The site on this MarR family DNA-binding transcriptional regulator from Bacillota posed a mixed chemical problem. Its largely helical surface placed aromatic and aliphatic side chains close to arginines and small polar groups, so a binder had to cover nonpolar patches while accommodating charge.

Target sequence: MEGFFQHYLRLYRPLINALNELLSEYNLSYSLWQVIYYIKHNGPSTLVEIAKRYSVEKPSITRRVNALEELRLIEKRESRDRREKVIQLTPLGEEIYASCRKKISSFERKMMEHLTEDELQNFFHTLSKIQQQFYSKEGKQQ

Starting 65-residue minibinder: DLIIEFLERVLEFLFRNARSRSLERLYRRLTRRWQRRLRRAGVSENEIDNAMDFAGGFYRAVASQ

In silico complex, binder last:
Amino acid sequence: MEGFFQHYLRLYRPLINALNELLSEYNLSYSLWQVIYYIKHNGPSTLVEIAKRYSVEKPSITRRVNALEELRLIEKRESRDRREKVIQLTPLGEEIYASCRKKISSFERKMMEHLTEDELQNFFHTLSKIQQQFYSKEGKQQ
Amino acid sequence: DLIIEFLERVLEFLFRNARSRSLERLYRRLTRRWQRRLRRAGVSENEIDNAMDFAGGFYRAVASQ
């Protein structure tokens, strides 16, 4: 039988595939959406800040920003407080964010409609217990 | 599925190394090695980006401790 990590990760493919399919209507992918989401949540941001947030290398973020600029969903502007330009959503980017957020929320509700309150609580408690184990063990192989 | 295998290795790595002073350096080494392997196997940059974003969420949760 697969271990716990493998069992948990079975959700990765169906979730990512569903989100990519949903976002494709707007010429977006999950990874492009992550950049839009970050800027919406944190305001105007530099490439370095975005790369740090997702713990990815700057070339990956640069590629995504270029794609989003071509779609006219973001723009660069000068910042009073920073030497690097900041990236912000355009008015079109704000509109597309709202449309995507609504569809993602609807998808989330449908995904959860078959779950009981107890199942959700048990799931969240299980995740919390797993998170604690990351901090309570060091260097041990199971 | 190489992507799932990669993500499992990230979780195992984080479980073992959460308190390491070298966590960021080791994480970057692990993920760079896996990105090369995924590319050689023909995995698209988009799929690699998706996986790296997902892995980064776990990394940030651990590193913020």

Binding was never measured, and all structures and outcomes here are computational predictions. Each variant carried substitutions in the binder and was compared with the baseline, the best design up to that point.

## Variant 1

N50D/D53Y, in helix 3, had a positive predicted effect and became the baseline. Asn50 had rested against target Ile16 and Tyr30; Asp50 kept the latter contact and hydrogen-bonded to target Asn20 and Ser31. Tyr53 traded the aspartate's salt bridge with target Arg64 for packing against Ser31, Gln34, Val35, Tyr54, Val56 and Arg64. The polar anchoring, the broad aromatic contact or both could have helped.

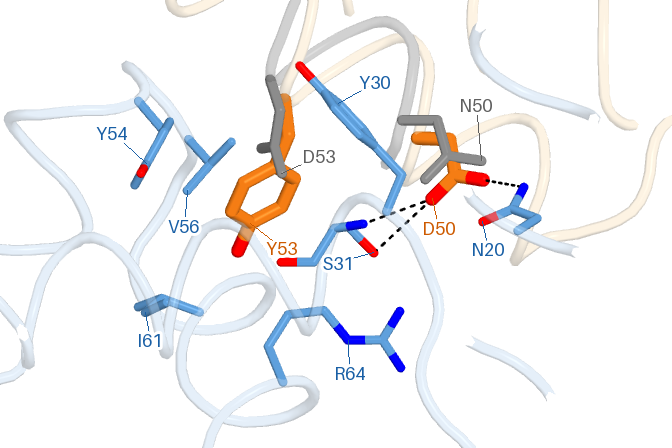
N50D/D53Y, with old side chains gray, new ones orange and target residues blue, including Asn20, Ser31, Tyr54 and Arg64. Each close-up shows one of several predicted models, with close polar atoms joined by dashes; the text follows the consensus of the predictions, so the two can differ.

## Variant 2

With L7K/Y53D, the modelled interaction became much weaker, and the binder could not be placed reliably. In the baseline, Leu7 of helix 1 had lain against target Leu9 and Tyr12, while Tyr53 made its broad contact from helix 3. Both substitutions put charges at packed positions, where shedding water would probably be costly.

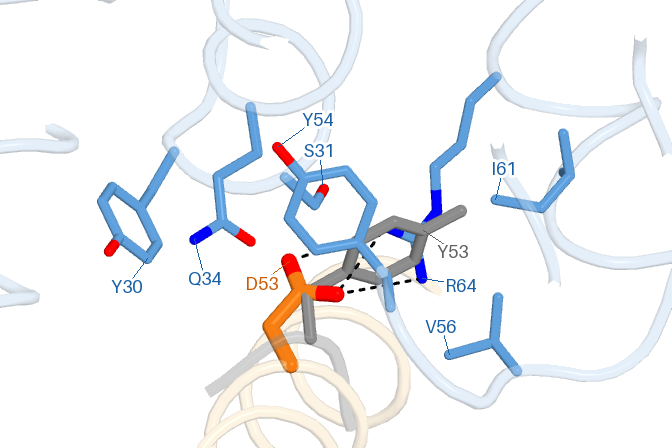
Y53D among target Ser31, Gln34, Tyr54, Val56 and Arg64.

## Variant 3

L11F/R60T strengthened the modelled interaction and was carried forward. In helix 1, Phe11 retained leucine's contacts with target Phe5 and Leu9 and also reached Tyr8. In helix 3, Thr60 lay against target Arg53, as the arginine had, and added a hydrogen bond to its backbone. Fuller aromatic packing and removal of a like charge were both plausible contributors.

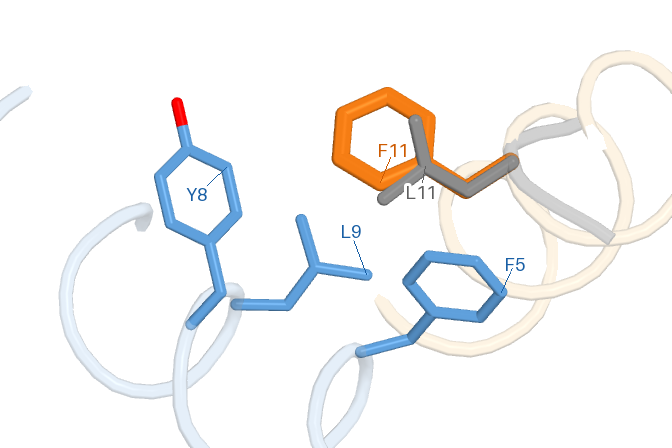
L11F beside target Phe5, Tyr8 and Leu9.

## Variant 4

The predicted effect of G57S was positive, and it joined the baseline. Gly57, in helix 3, had only grazed target Arg53 and Tyr54, whereas serine hydrogen-bonded to that arginine. The gain belonged to this single substitution and may have reflected the new bond, reduced helix flexibility or both.

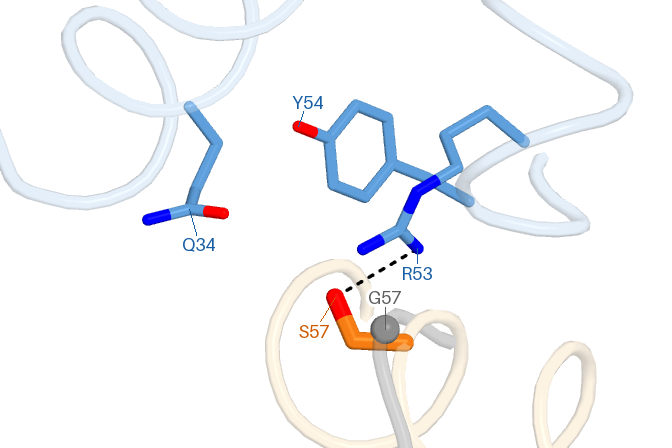
G57S with target Gln34, Arg53 and Tyr54.

## Variant 5

F15I/T60D weakened the modelled interaction. Ile15, in helix 1, touched target Phe5 and Phe134 just as phenylalanine had. Asp60 gained a salt bridge with target Arg53 but lost threonine's hydrogen bonds to the backbone of Lys52 and Arg53. The charge pair apparently did not offset the loss of those bonds, the aromatic ring or both.

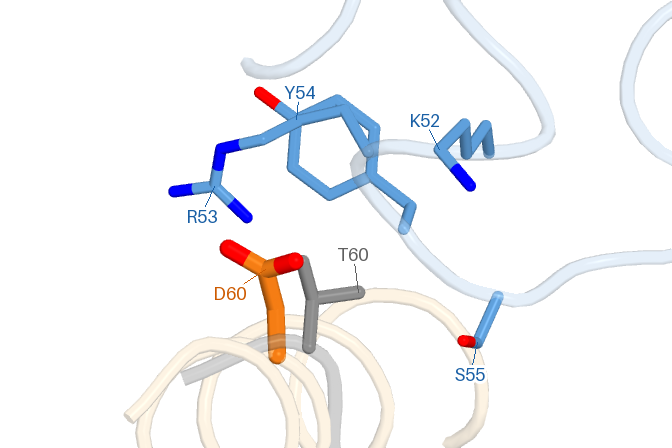
T60D near target Lys52, Arg53, Tyr54 and Ser55.

## Variant 6

For E12D/F54A, the predicted effect was negative. Glu12 of helix 1 had leaned on target Phe5, which the shorter aspartate hardly reached. Phe54 of helix 3 had spanned target Tyr12 and Tyr30, but alanine met only Tyr30. Both truncations reduced contact with target aromatic rings, a likely cost despite a new hydrogen bond from the binder's Ala61 backbone to target Tyr135.

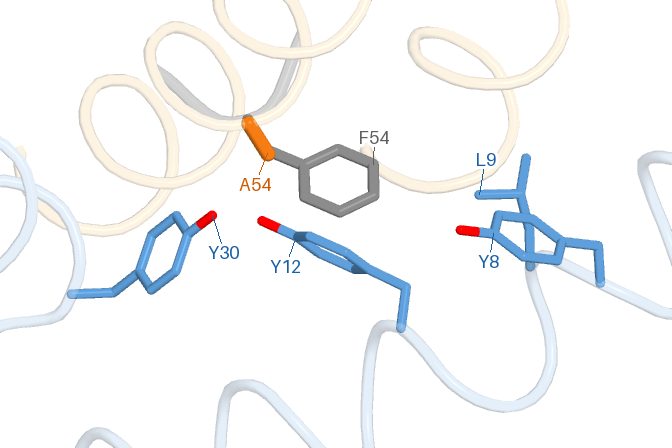
F54A with target Tyr8, Leu9, Tyr12 and Tyr30.

## Variant 7

E47D/T60R gave a weaker modelled interaction. Shortening Glu47 in helix 3 broke its salt bridge with target Arg13, suggesting that reach mattered as well as charge. Arg60 stayed against target Arg53 but lacked threonine's hydrogen bonds to the target backbone and brought two positive groups together.

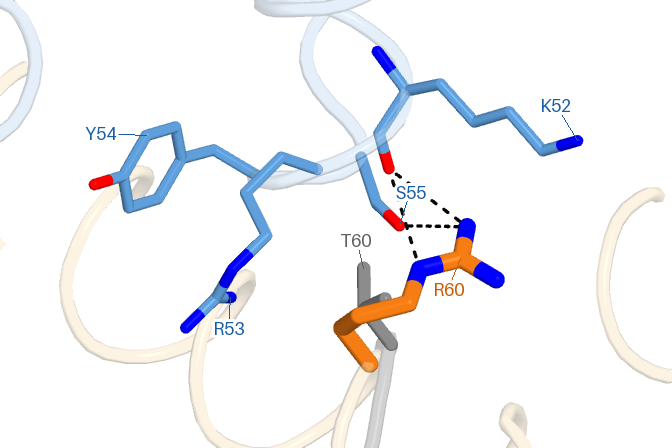
T60R near target Lys52, Arg53, Tyr54 and Ser55.

## Variant 8

R19V/R32G had a strongly negative predicted effect. Arg19, in a binder loop, had lain along target Lys137 and hydrogen-bonded to its backbone, while Arg32 of helix 2 had formed a salt bridge with target Glu57. Neither replacement held a consistent contact, presumably because neither offered arginine's length or polar tip.

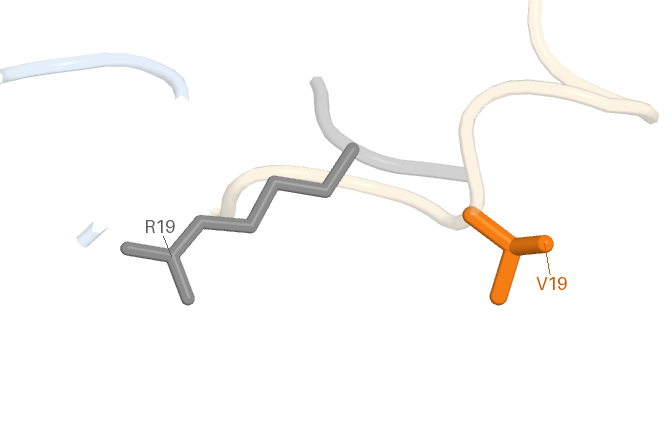
R19V, with the old binder superimposed on the new pose and no target residue near enough to draw.

## Variant 9

A51Y alone made the modelled interaction much weaker. The backbone of Ala51, in helix 3, had hydrogen-bonded to target Tyr12. The new ring packed against that tyrosine instead, and binder Ile3 and Ile4 both lost contact with it. The added bulk seemed to disturb a close fit, and new contacts elsewhere, with target Gln6, Leu9 and Arg64, did not compensate.

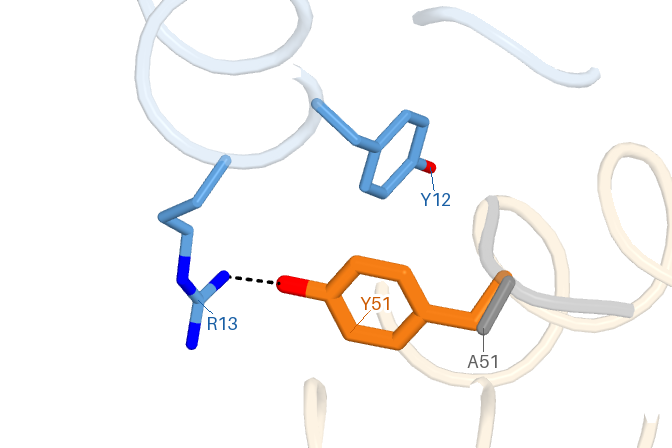
A51Y beside target Tyr12 and Arg13.

## Variant 10

The predicted effect of F11K/D50V was strongly negative, with no dependable binding geometry. Lysine introduced a charge where Phe11 had covered target Phe5, Tyr8 and Leu9. Valine's side chain could not reproduce the hydrogen bonds from Asp50 to target Asn20 and Ser31. Either reversal of polarity might have been responsible.

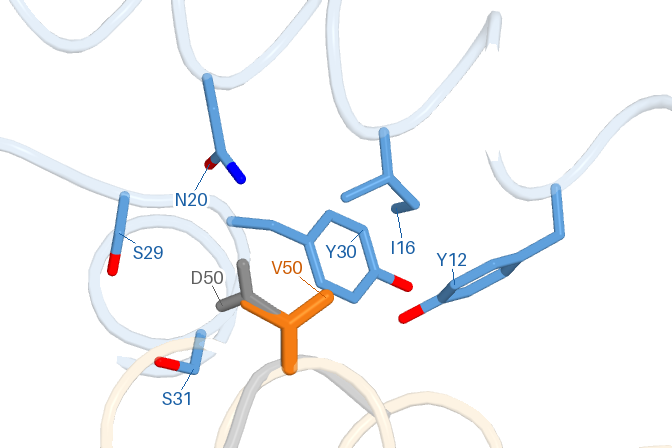
D50V superimposed on the earlier design's pose, near target Asn20, Tyr30 and Ser31.

## Variant 11

F11L/A51S greatly weakened the modelled interaction and left the binder's placement uncertain. Leucine removed the ring that had reached target Tyr8, although earlier baselines had tolerated it. That cast suspicion on serine, which added a hydroxyl where Ala51 closely approached target Tyr12, but its effect was not isolated.

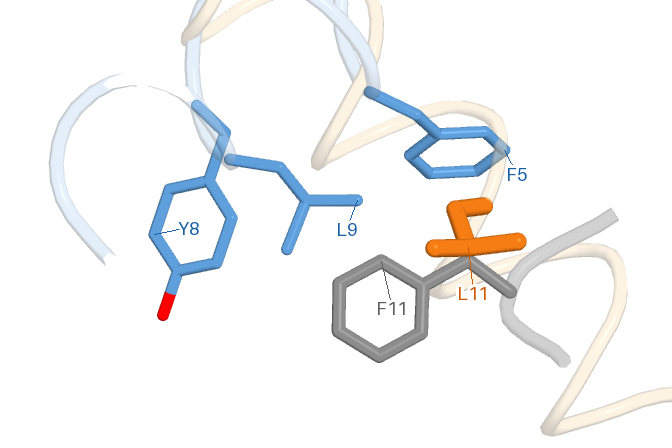
F11L superimposed on the earlier design's pose, with target Phe5, Tyr8 and Leu9.

## Variant 12

I4Y/A51G produced a large negative predicted effect. Ile4 of helix 1 had contacted target Tyr12 and Arg13; tyrosine met Leu9 instead, and binder Ile3 lost contact with target Arg13. Gly51 kept the backbone hydrogen bond to target Tyr12, so that bond alone was insufficient. Altered helix 1 packing or glycine's flexibility could have explained the decline.

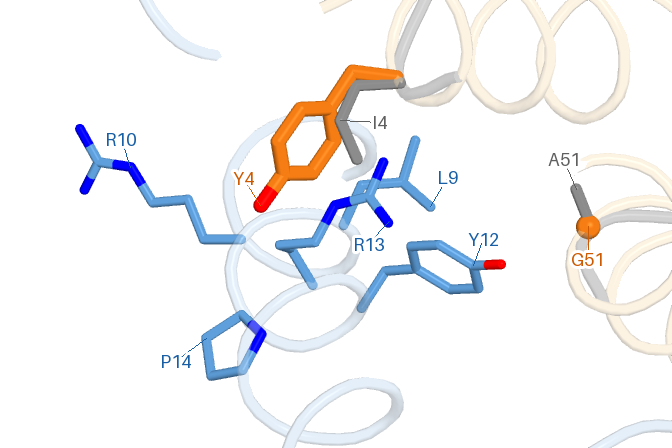
I4Y/A51G with target Leu9, Tyr12 and Arg13.

## Variant 13

With F15H/A51E, the modelled interaction was far weaker, and no reliable arrangement emerged. Histidine offered a more polar ring where Phe15 had met target Phe5 and Phe134. Glutamate added bulk and charge where Ala51 had bonded to target Tyr12. Both were plausible mismatches, but their effects could not be separated.

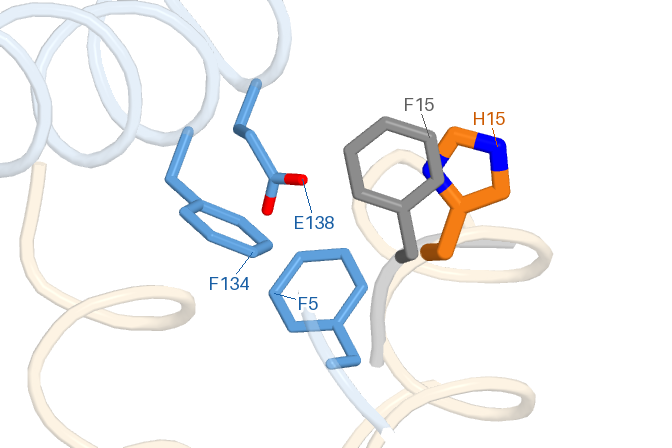
F15H near target Phe5, Phe134 and Glu138.

## Variant 14

I3Y/E47Y was strongly negative in its predicted effect. Ile3 of helix 1 had rested on target Tyr12 and Arg13, and Glu47 had paired with that arginine; neither new tyrosine engaged the target consistently. Hydrogen bonds from binder Asp50 to target Asn20 and from binder Ala51 to target Tyr12 also disappeared, suggesting a wider shift.

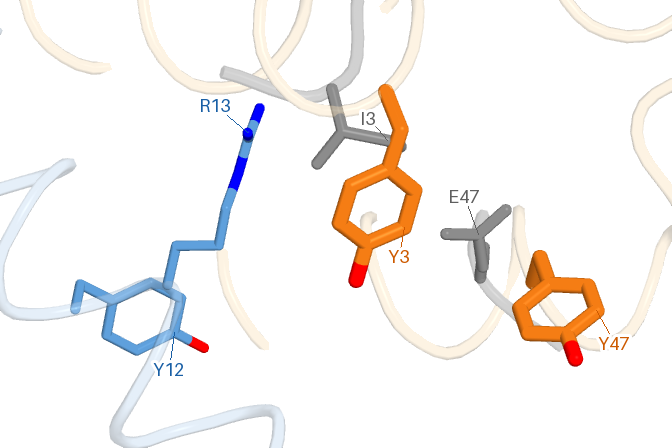
I3Y/E47Y with target Tyr12 and Arg13.

## Variant 15

D49L/F54V, in helix 3, left the modelled interaction much weaker. Asp49 had hydrogen-bonded to target Ser60 and formed salt bridges with Arg63 and Arg64; leucine retained only packing against Arg64. Val54 still touched target Tyr12 and Tyr30. The lost polar network was the more visible explanation, though removing the ring may also have mattered.

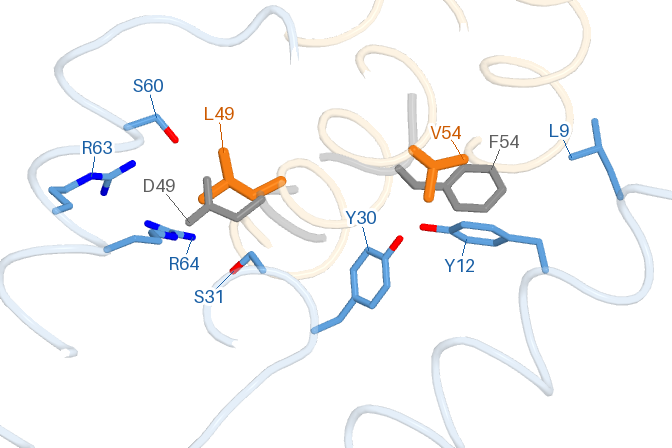
D49L/F54V with target Tyr12, Tyr30, Ser60, Arg63 and Arg64.

## Variant 16

Y53H/Q65I had a negative predicted effect. His53 kept contact with target Ser31, Gln34 and Tyr54 and hydrogen-bonded to Gln34, but lost tyrosine's packing against Val56 and Arg64. At the binder's C-terminus, isoleucine gave up glutamine's contact with target Tyr135. Reduced coverage probably outweighed the added hydrogen bonding.

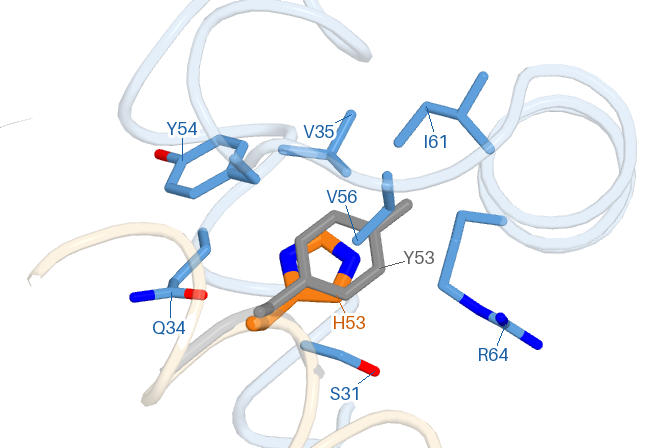
Y53H among target Ser31, Gln34, Tyr54, Val56 and Arg64.

## Variant 17

After M52I/G56Y, the modelled interaction became far weaker. Both helix 3 positions had only skimmed the target around Tyr54 and Ser55, and Ile52 remained marginal. Tyr56 packed against target Arg53 and Tyr54 and hydrogen-bonded to the arginine's backbone. However, binder Arg32, Tyr59 and Thr60 lost interactions with target Glu57, Ser55 and Lys52, respectively, perhaps because the new ring crowded this region.

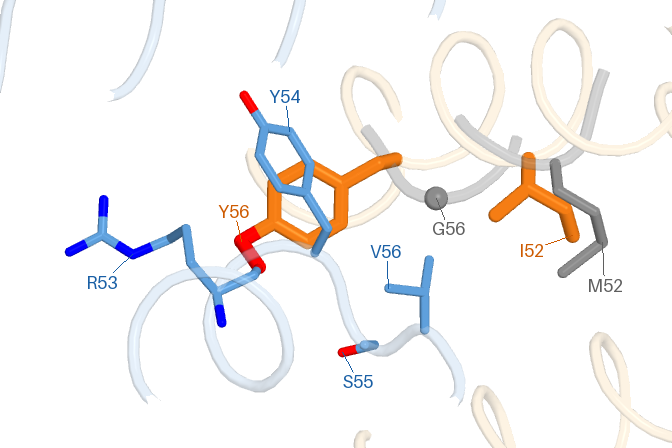
M52I/G56Y beside target Arg53, Tyr54, Ser55 and Val56.

## The resulting design

The best design was variant 4, which combined N50D/D53Y, L11F/R60T and G57S. Its modelled interaction was much stronger than that of the starting design, and its interface was predicted with confidence.

Final sequence: DLIIEFLERVFEFLFRNARSRSLERLYRRLTRRWQRRLRRAGVSENEIDDAMYFAGSFYTAVASQ

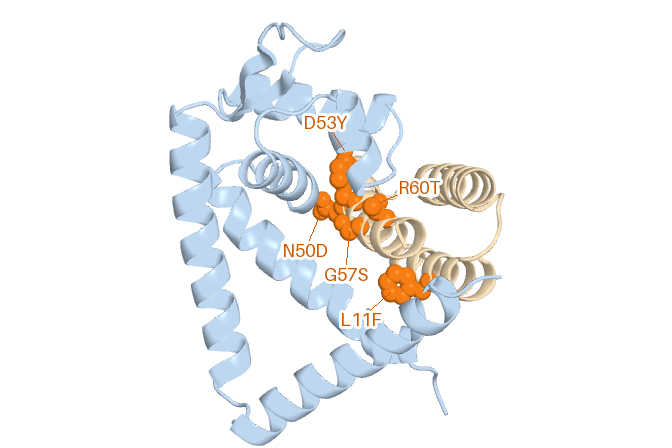
The final complex, with the target pale blue, the binder pale orange and side chains that differ from the start as orange spheres.

The predictions favored a nonpolar face on binder helix 1, with Ile3, Ile4, Leu7, Phe11 and Phe15 covering target Phe5, Tyr8, Leu9, Tyr12 and Phe134. On binder helix 3, they favored large aromatics at 53 and 54, alanine at 51, and compact hydrogen-bonding residues in Asp50, Ser57 and Thr60. Complementary charges completed the interface: binder Glu47 faced target Arg13, binder Asp49 faced target Arg63 and Arg64, and binder Arg32 faced target Glu57. Binder Arg19 also reached the backbone of target Lys137.

The predictions disfavored charges on the nonpolar face, shortened or neutralized salt-bridge partners, trimmed aromatic rings, and added bulk at binder positions 3, 4, 51 and 56. Only G57S and A51Y were tested alone, so the other preferences were inferred from paired substitutions and their contacts. Overall, the predictions favored new contacts that left the surrounding interface largely intact.